# Mutations in a minibinder against the ferric uptake regulation protein

The binder covers a surface of the bacterial ferric uptake regulation protein formed by a glycine- and alanine-rich loop and the helix that follows it, bordered by tyrosines and arginines. The 66-residue minibinder meets this surface mainly through its second and fourth helices.

Target sequence: MHDHSHHDHHHHHHAPLDTQLAEAEALCRKSGAQLTPLRRQVLALVLKAEQPVGAYALLDQLKAERAGAAPPTVYRALDFLLEQGLIHRVESLNAYVGCVSAGEQHAHQFLICRDCGTTLELSDAGIEAALKAAAAREGFSALKMTVEIEGVCGNCQGA

Starting binder: MTERERRNRLYPPEYYEFFRRNFAEDNPELARSPEFDDIVDRGFLELMARYERETGRPGRDWWRRR

This is the structural model for those sequences.
């Protein structure tokens, strides 16, 4: 467990899982879609993950609870969740993270360790503002913004 | 050889049937159309190919898990 420090640096900033899932159901209903039990289960697995989770790992976990789950079934659920804005794809990892502010548009900012795969999500308002301002100067209305920074984390630098 | 026959030689049929049932539940109007089985067959094979590309694992091995 990597979160067992002598200082509690990270009290959970997210709503409880059941609250997040209820909000997701409401968002789907508002858009005319349905968060079916399968879609809900895949979303729960993504939201529970402490790191971005790929299709292989999701399939492996899903098979324990749903006989007959196959890669196409997982991908259809993931594509639905992406369309609803409930998850985000980390392109360099082919993996998925939950959206903390489901239904709100914001820039996703990731630091990715190339050596161990540890991924941190930033929420830097200055970066977001700079991207929006640059797009506006070119006459763009920014719809989706992602920053992925590949590097080496502190633990791997010490290795 | 038909797409159905090719699929059945590569994958246990129960996995396709689960996918088809979920696809139908998600799209009830489409499920009543004569095009539905063709759409589902193509979708299944395309998404298996995506799995192979993204994971590097053969599509045939996912159900045989080690």
């Amino acid at each position: 467990m990597h979160d067992h420090s002598h200082h509690d640096h990270h009290h959970h900033h997210h709503a409880p899982l059941d609250t997040q899932l209820a909000e997701a159901e409401a968002l789907c209903r508002k858009s005319g879609a349905q968060l079916t039990p399968l879609r809900r289960q895949v979303l729960a697995l993504v939201l529970k993950a402490e790191q971005p989770v790929g299709a292989y790992a999701l399939l492996d976990q899903l098979k324990a609870e749903r006989a007959g789950a196959a890669p196409p079934t997982v991908y259809r659920a993931l594509d639905f969740l992406l369309e609803q804005g409930l998850i985000h794809r980390v392109e360099s990892l082919n993996a998925y993270v939950g959206c903390v502010s489901a239904g709100e548009q914001h820039a996703h900012q990731f630091l990715i360790c190339r050596d161990c795969g540890t991924t941190l999500e930033l929420s830097d308002a200055g970066i977001e503002a700079a991207l929006k301002a640059a797009a506006a100067r070119e006459g763009f209305s920014a719809l989706k913004m992602t920053v992925e920074i590949e590097g080496v984390c502190g633990n791997c630098q010490g290795a | 050889m038909t797409e159905r026959e090719r699929r059945n030689r590569l994958y246990p049929p129960e996995y396709y049937e689960f996918f088809r049932r979920n696809f139908a539940e998600d799209n009830p109007e489409l499920a009543r159309s004569p095009e539905f089985d063709d759409i589902v067959d193509r979708g299944f094979l395309e998404l298996m190919a995506r799995y192979e590309r993204e994971t590097g694992r053969p599509g045939r091995d996912w159900w045989r898990r080690r």

All structures and outcomes here come from computational predictions of the interface, not from measurement. Each mutant is built on and compared with the reference, the best design so far, and mutations always refer to the binder.

## Tyr15His and Phe18Leu

Tyr15His with Phe18Leu makes for a worse predicted binder. Both helix 2 positions keep touching target Gly68, but both lose Ala69, and position 18 also loses Thr73. The smaller side chains seem to cover the loop less fully.

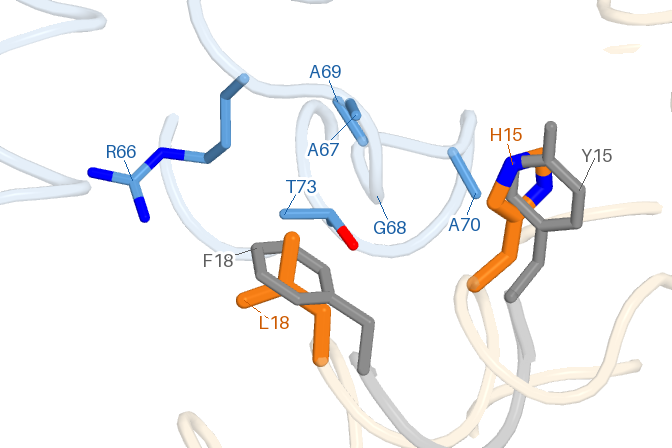
Tyr15His and Phe18Leu near target Gly68, Ala69 and Ala70, with old side chains gray, new ones orange and target residues blue. In every panel, a dashed line is a polar contact in that particular model; the text goes by what most predictions agree on, which may be fewer bonds.

## Leu47Gln

Leu47Gln is predicted to reduce affinity. In helix 4, leucine rests against target Pro72 and Arg76, whereas glutamine meets Pro72 and Tyr75. Binder Trp62 also loses target Ala69. A flexible amide may suit this site poorly.

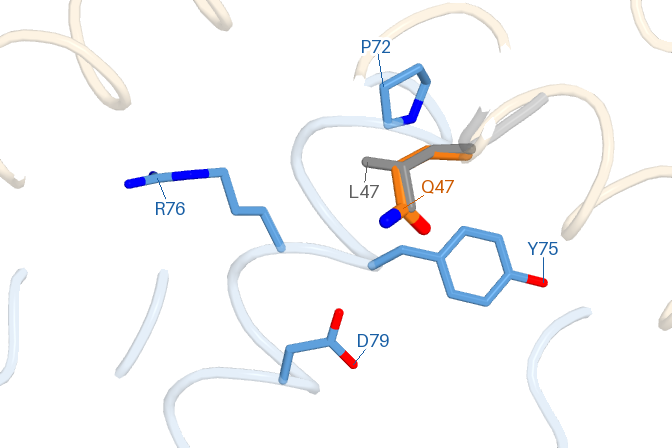
Leu47Gln near target Pro72, Tyr75 and Arg76.

## Phe18Ile

With Phe18Ile in place, modeled binding is about the same. Isoleucine keeps target Gly68 and Ala69 and trades Thr73 for Ala70, while binder Asn22 picks up Thr73. These gains may offset contacts lost elsewhere. The starting design remains the reference.

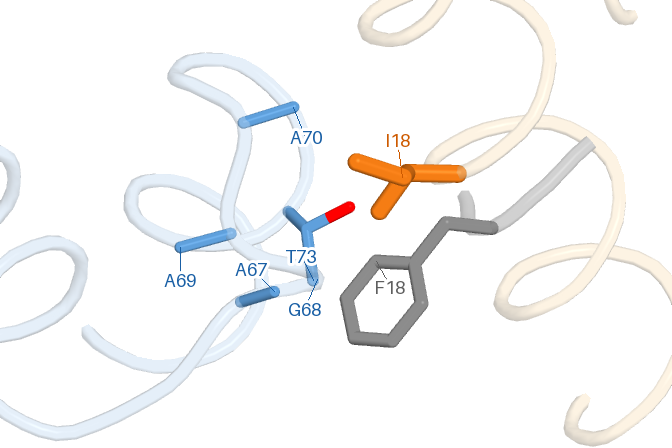
Phe18Ile near target Gly68, Ala69, Ala70 and Thr73.

## Asn22Asp

Asn22Asp, as modeled, appears to enhance binding. The helix 2 asparagine only grazes target Leu38 and Arg76, while aspartate forms a salt bridge with Arg76. A negative charge probably suits this arginine-rich region. The mutation is carried forward.

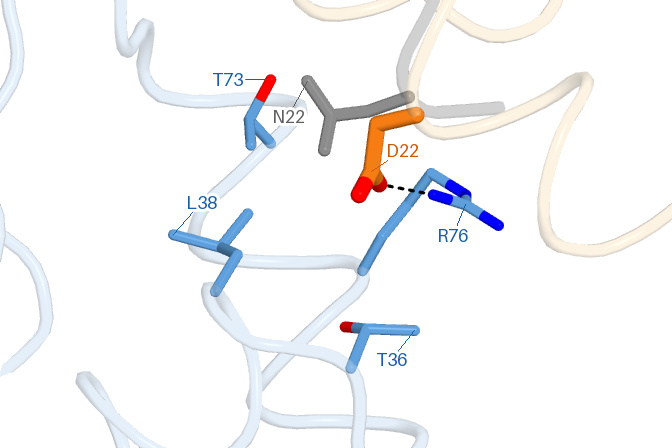
Asn22Asp near target Leu38, Thr73 and Arg76.

## Arg50Trp, Arg57Val and Arg65Phe

After Arg50Trp, Arg57Val and Arg65Phe, predicted binding is greatly reduced. In the reference, Arg50 of helix 4 pairs with target Asp79, loop residue Arg57 hydrogen-bonds to target Tyr56, and Arg65 is peripheral. Losing those polar links may matter, but the mutant cannot be placed reliably.

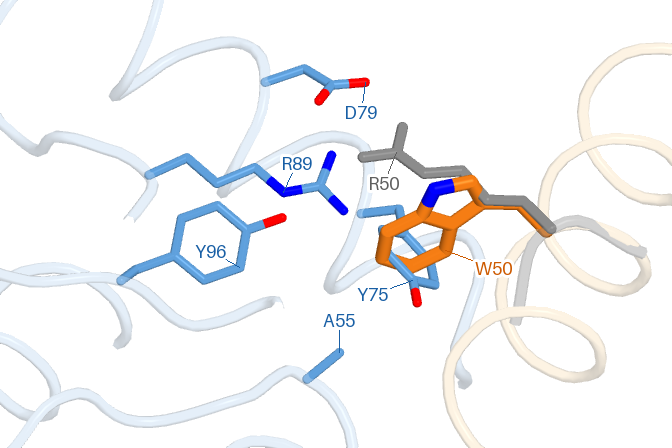
Arg50Trp, overlaid on the reference pose, near target Tyr75, Asp79 and Arg89.

## Phe23Asp and Trp62Asn

The mutant with Phe23Asp and Trp62Asn is predicted to underperform the reference. Asp23 in helix 2 replaces packing against target Arg76 with a salt bridge. Loop residue Asn62, however, gives up tryptophan's hold on target Leu59, Lys63 and Ala69 through Pro71, and the binder shifts. The lost packing may outweigh the new charge pair.

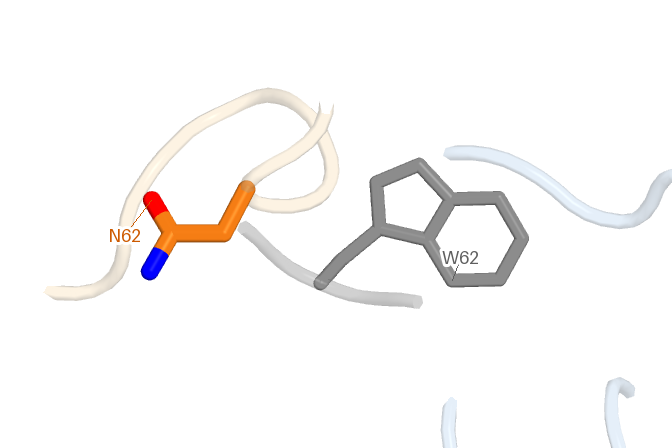
Trp62Asn, with the reference overlaid on the mutant pose and no target residue near enough to draw.

## Phe23Tyr and Tyr51Ala

Phe23Tyr with Tyr51Ala makes for a worse modeled binder. Position 23 still lies against target Arg76. In helix 4, Ala51 keeps target Pro71 and Tyr75 but no longer reaches Tyr56 or Leu59, a plausible cost, though neither mutation is tested alone.

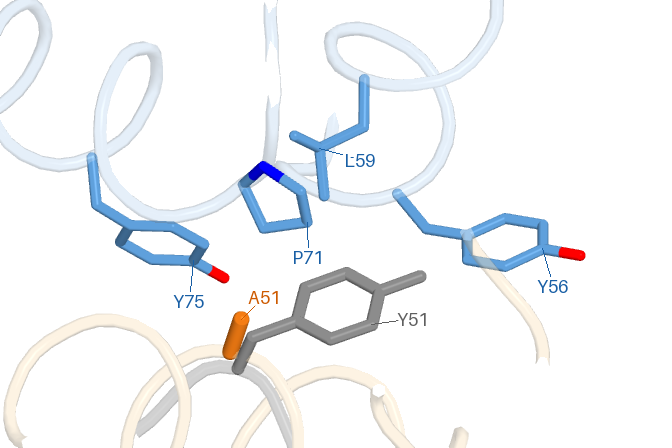
Tyr51Ala near target Tyr56, Leu59, Pro71 and Tyr75.

## Asp26Gly

Asp26Gly is predicted to reduce affinity sharply. Aspartate bridges target Arg39 and Arg76, whereas glycine only brushes Arg39. The loss of both charge pairs is the likely cause, and glycine may also loosen helix 2.

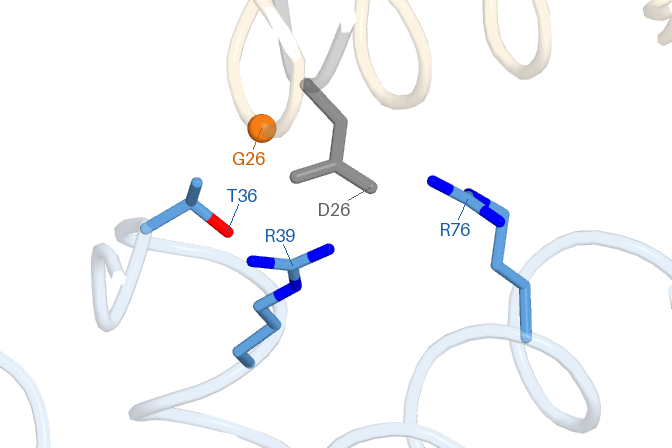
Asp26Gly near target Thr36, Arg39 and Arg76.

## Phe18Leu

With Phe18Leu alone, computed binding is weaker than for the reference. Leucine keeps target Gly68 and Ala69 but loses Thr73. The tolerated isoleucine also loses Thr73 yet gains Ala70, so side-chain shape may matter more than that one contact.

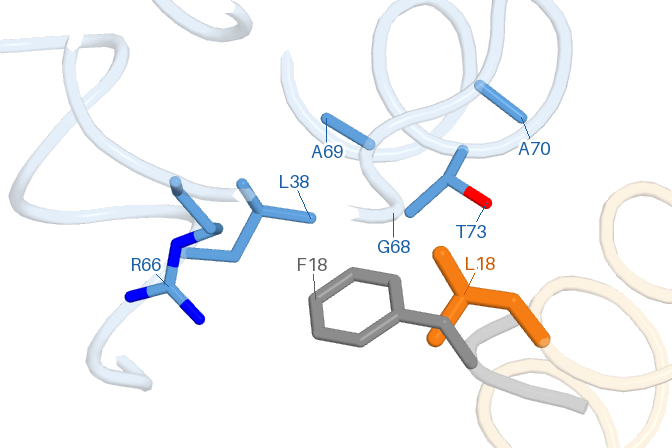
Phe18Leu near target Gly68, Ala69 and Thr73.

## Tyr15Thr

In the model, Tyr15Thr appears to leave binding unaffected. Tyrosine lies along target Gly68 through Ala70, while threonine scarcely reaches Ala70, suggesting that this ring is dispensable. The reference keeps Tyr15.

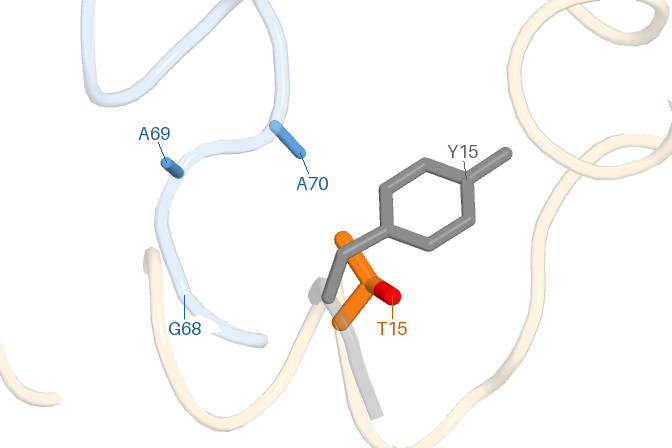
Tyr15Thr near target Gly68, Ala69 and Ala70.

## Met48Arg and Tyr51Arg

After Met48Arg and Tyr51Arg, expected binding falls steeply. Met48 covers target Pro71 and Pro72, and Tyr51 sits among target Tyr56, Leu59, Pro71 and Tyr75. The mutant has no dependable placement, plausibly because this largely nonpolar patch accommodates charges poorly.

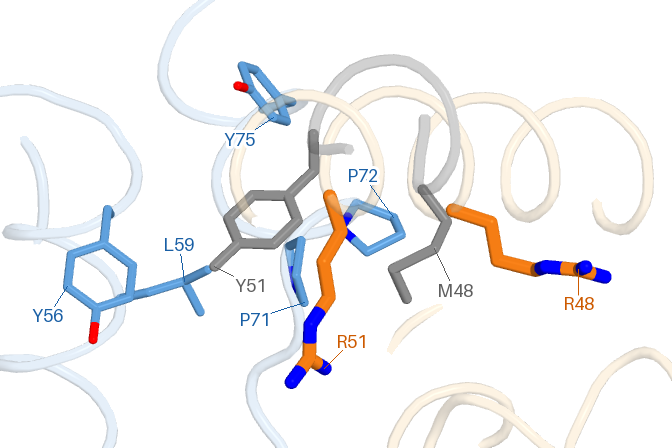
Met48Arg and Tyr51Arg, overlaid on the reference pose, near target Tyr56, Pro71 and Pro72.

## Glu14Thr

The Glu14Thr mutant is computed to underperform the reference. The helix 2 glutamate only skims target Gly68, and threonine makes no lasting contact. The effect may be indirect, since binder Phe18 loses target Ala69 and Thr73.

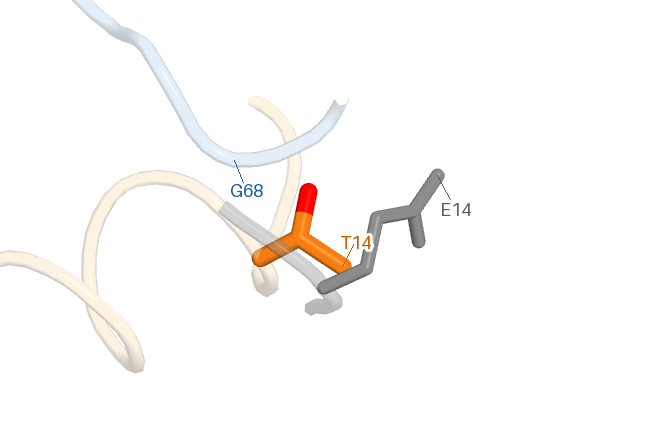
Glu14Thr near target Gly68.

## Phe44Arg and Tyr51Ile

Phe44Arg with Tyr51Ile makes for a far worse predicted binder. Helix 4 loses the ring that covers target Pro72 and the one spanning target Tyr56, Leu59, Pro71 and Tyr75. Poorer packing is a reasonable inference, but the mutant's position is too uncertain to assign contacts.

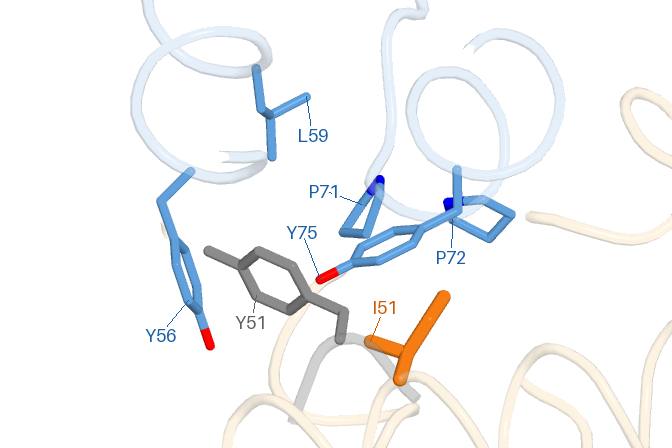
Tyr51Ile near target Tyr56, Leu59, Pro71 and Tyr75.

## Phe18Thr and Met48Val

Phe18Thr and Met48Val together are predicted to reduce affinity greatly. Thr18 retains only target Gly68, and Val48 keeps target Pro72 but loses Pro71. Binder Asp22 also loses its bridge to target Arg76. Shortening side chains on both helices probably thins the interface.

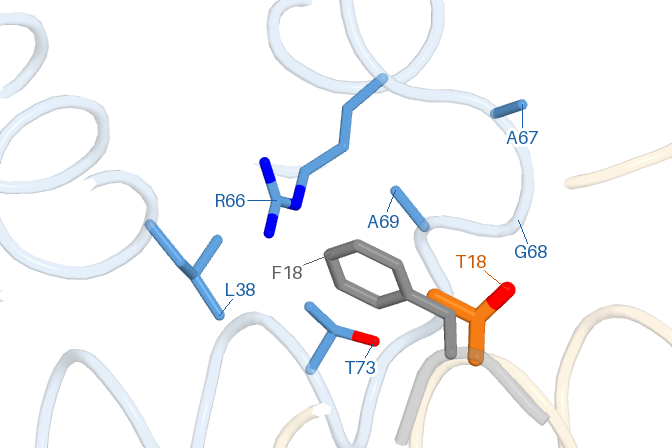
Phe18Thr near target Gly68, Ala69 and Thr73.

## Phe23Tyr, Phe44Leu and Tyr51Arg

With Phe23Tyr, Phe44Leu and Tyr51Arg in place, modeled binding is much weaker. The original rings contact target Arg76, Pro72 and the patch around Pro71, respectively, and no trustworthy arrangement emerges for their replacements. This again fits a need for Tyr51 without isolating it.

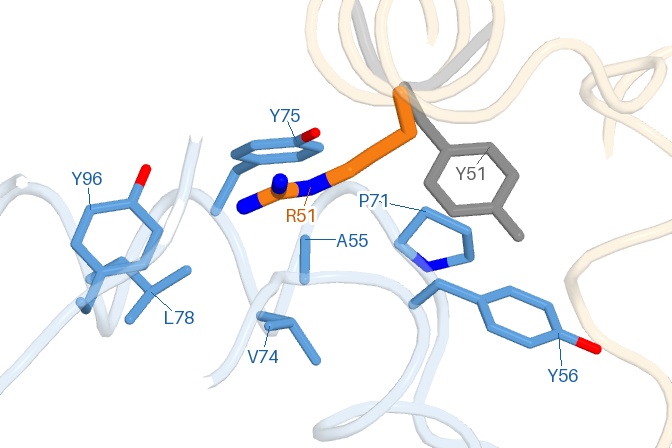
Tyr51Arg, overlaid on the reference pose, near target Tyr56, Pro71 and Tyr75.

## Asn27Gln and Trp63Phe

Modeled together, Asn27Gln and Trp63Phe appear to enhance binding. Both lie in binder loops. Position 27 loses a marginal contact with target Arg76, and position 63 exchanges a backbone hydrogen bond to target Lys63 for packing against Ala70. Binder Thr55 also meets target Tyr56. The added packing may help, and both mutations are carried forward.

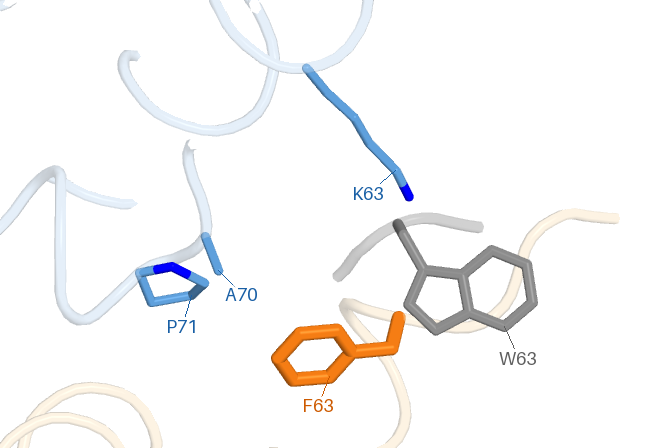
Trp63Phe near target Lys63, Ala70 and Pro71.

## Asp26Phe and Arg65Phe

After Asp26Phe and Arg65Phe, predicted binding is far weaker. Phe26 leans on target Arg39 but cannot replace the salt bridges to Arg39 and Arg76. Position 65 has no stable contact before or after. As with glycine, the missing charge at position 26 is the likely problem.

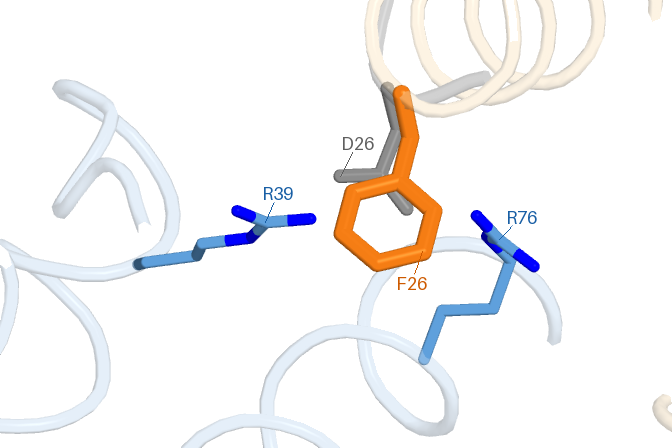
Asp26Phe near target Arg39 and Arg76.

## Phe18Leu, Gly43Leu and Leu47His

The mutant with Phe18Leu, Gly43Leu and Leu47His is predicted to outperform the reference. Position 18 trades target Thr73 for Ala69. In helix 4, His47 keeps target Pro72 and adds Tyr75, while position 43 makes no persistent contact in either form. Binder Arg21 gains a hydrogen bond to the backbone of target Ala67, and binder Asp22 now pairs with target Arg66 rather than Arg76.

Phe18Leu alone is unfavorable, and so is Gln47 despite touching the same residues as His47, so the contacts do not fully explain the gain. All three mutations are carried forward.

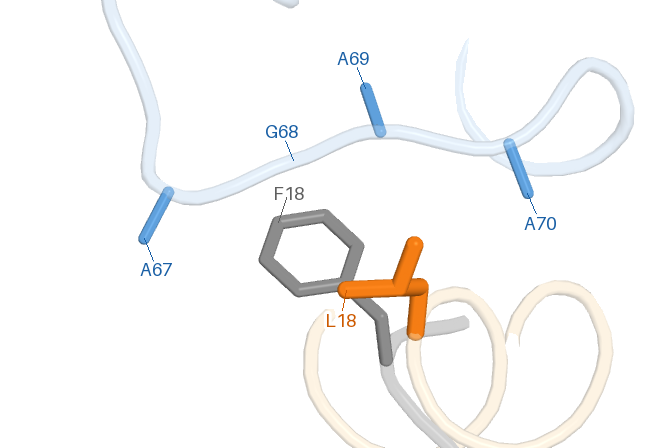
Phe18Leu, with the earlier binder overlaid on the mutant pose, near target Ala67 through Ala70.

## Asp22Trp, Asp26Glu and Arg50Gln

Asp22Trp with Asp26Glu and Arg50Gln makes for a far worse computed binder. In the reference, Asp22 pairs with target Arg66, Asp26 with target Arg39 and Arg76, and Arg50 with target Asp79. Removing two charges and extending the third probably disrupts this network, although the mutant cannot be positioned with confidence.

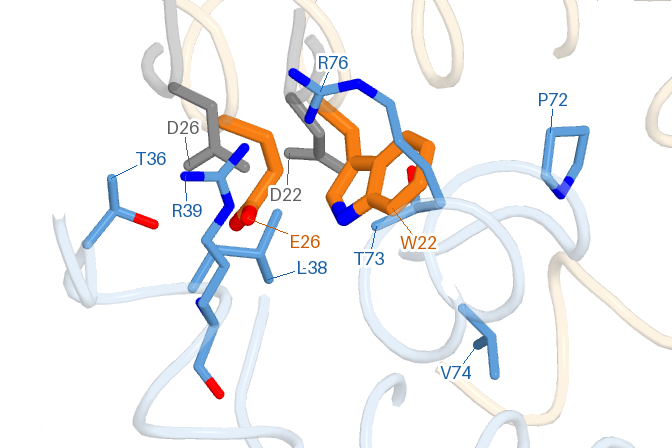
Asp22Trp and Asp26Glu, overlaid on the reference pose, near target Leu38, Arg39 and Arg76.

## The final design and the target's preferences

The best design carries Phe18Leu, Asn22Asp, Asn27Gln, Gly43Leu, Leu47His and Trp63Phe. It is predicted to bind far better than the starting design, through a confidently modeled interface.

Final binder: MTERERRNRLYPPEYYELFRRDFAEDQPELARSPEFDDIVDRLFLEHMARYERETGRPGRDWFRRR

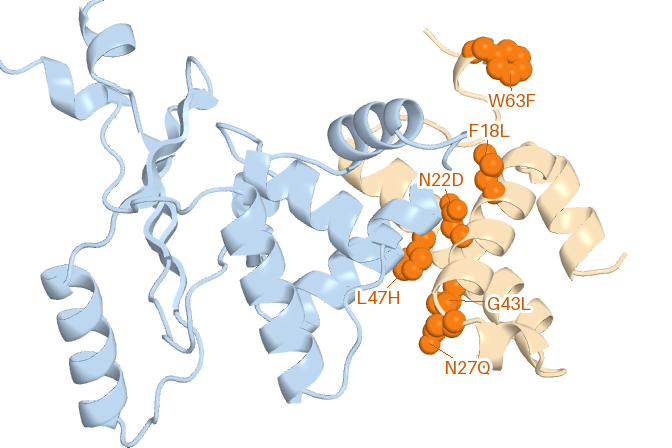
The final complex, with the target pale blue, the binder pale orange and side chains that differ from the start as orange spheres.

The predictions favor aspartates at binder positions 22 and 26, facing the target's arginines, and single mutations support both. They also favor large, uncharged side chains over target Pro71, Pro72 and their neighbors, supplied by binder Phe44, Met48 and Tyr51, with binder Arg50 nearby to pair with target Asp79. That evidence comes from combined mutations only.

Binder position 15 tolerates a smaller residue. Position 18 appears to suit a sizeable hydrophobic side chain whose best shape depends on its surroundings, and histidine at 47 is supported only in combination. The predictions argue against removing the charge at 26, placing glutamine at 47, and shrinking or charging the side chains that cover the target's prolines.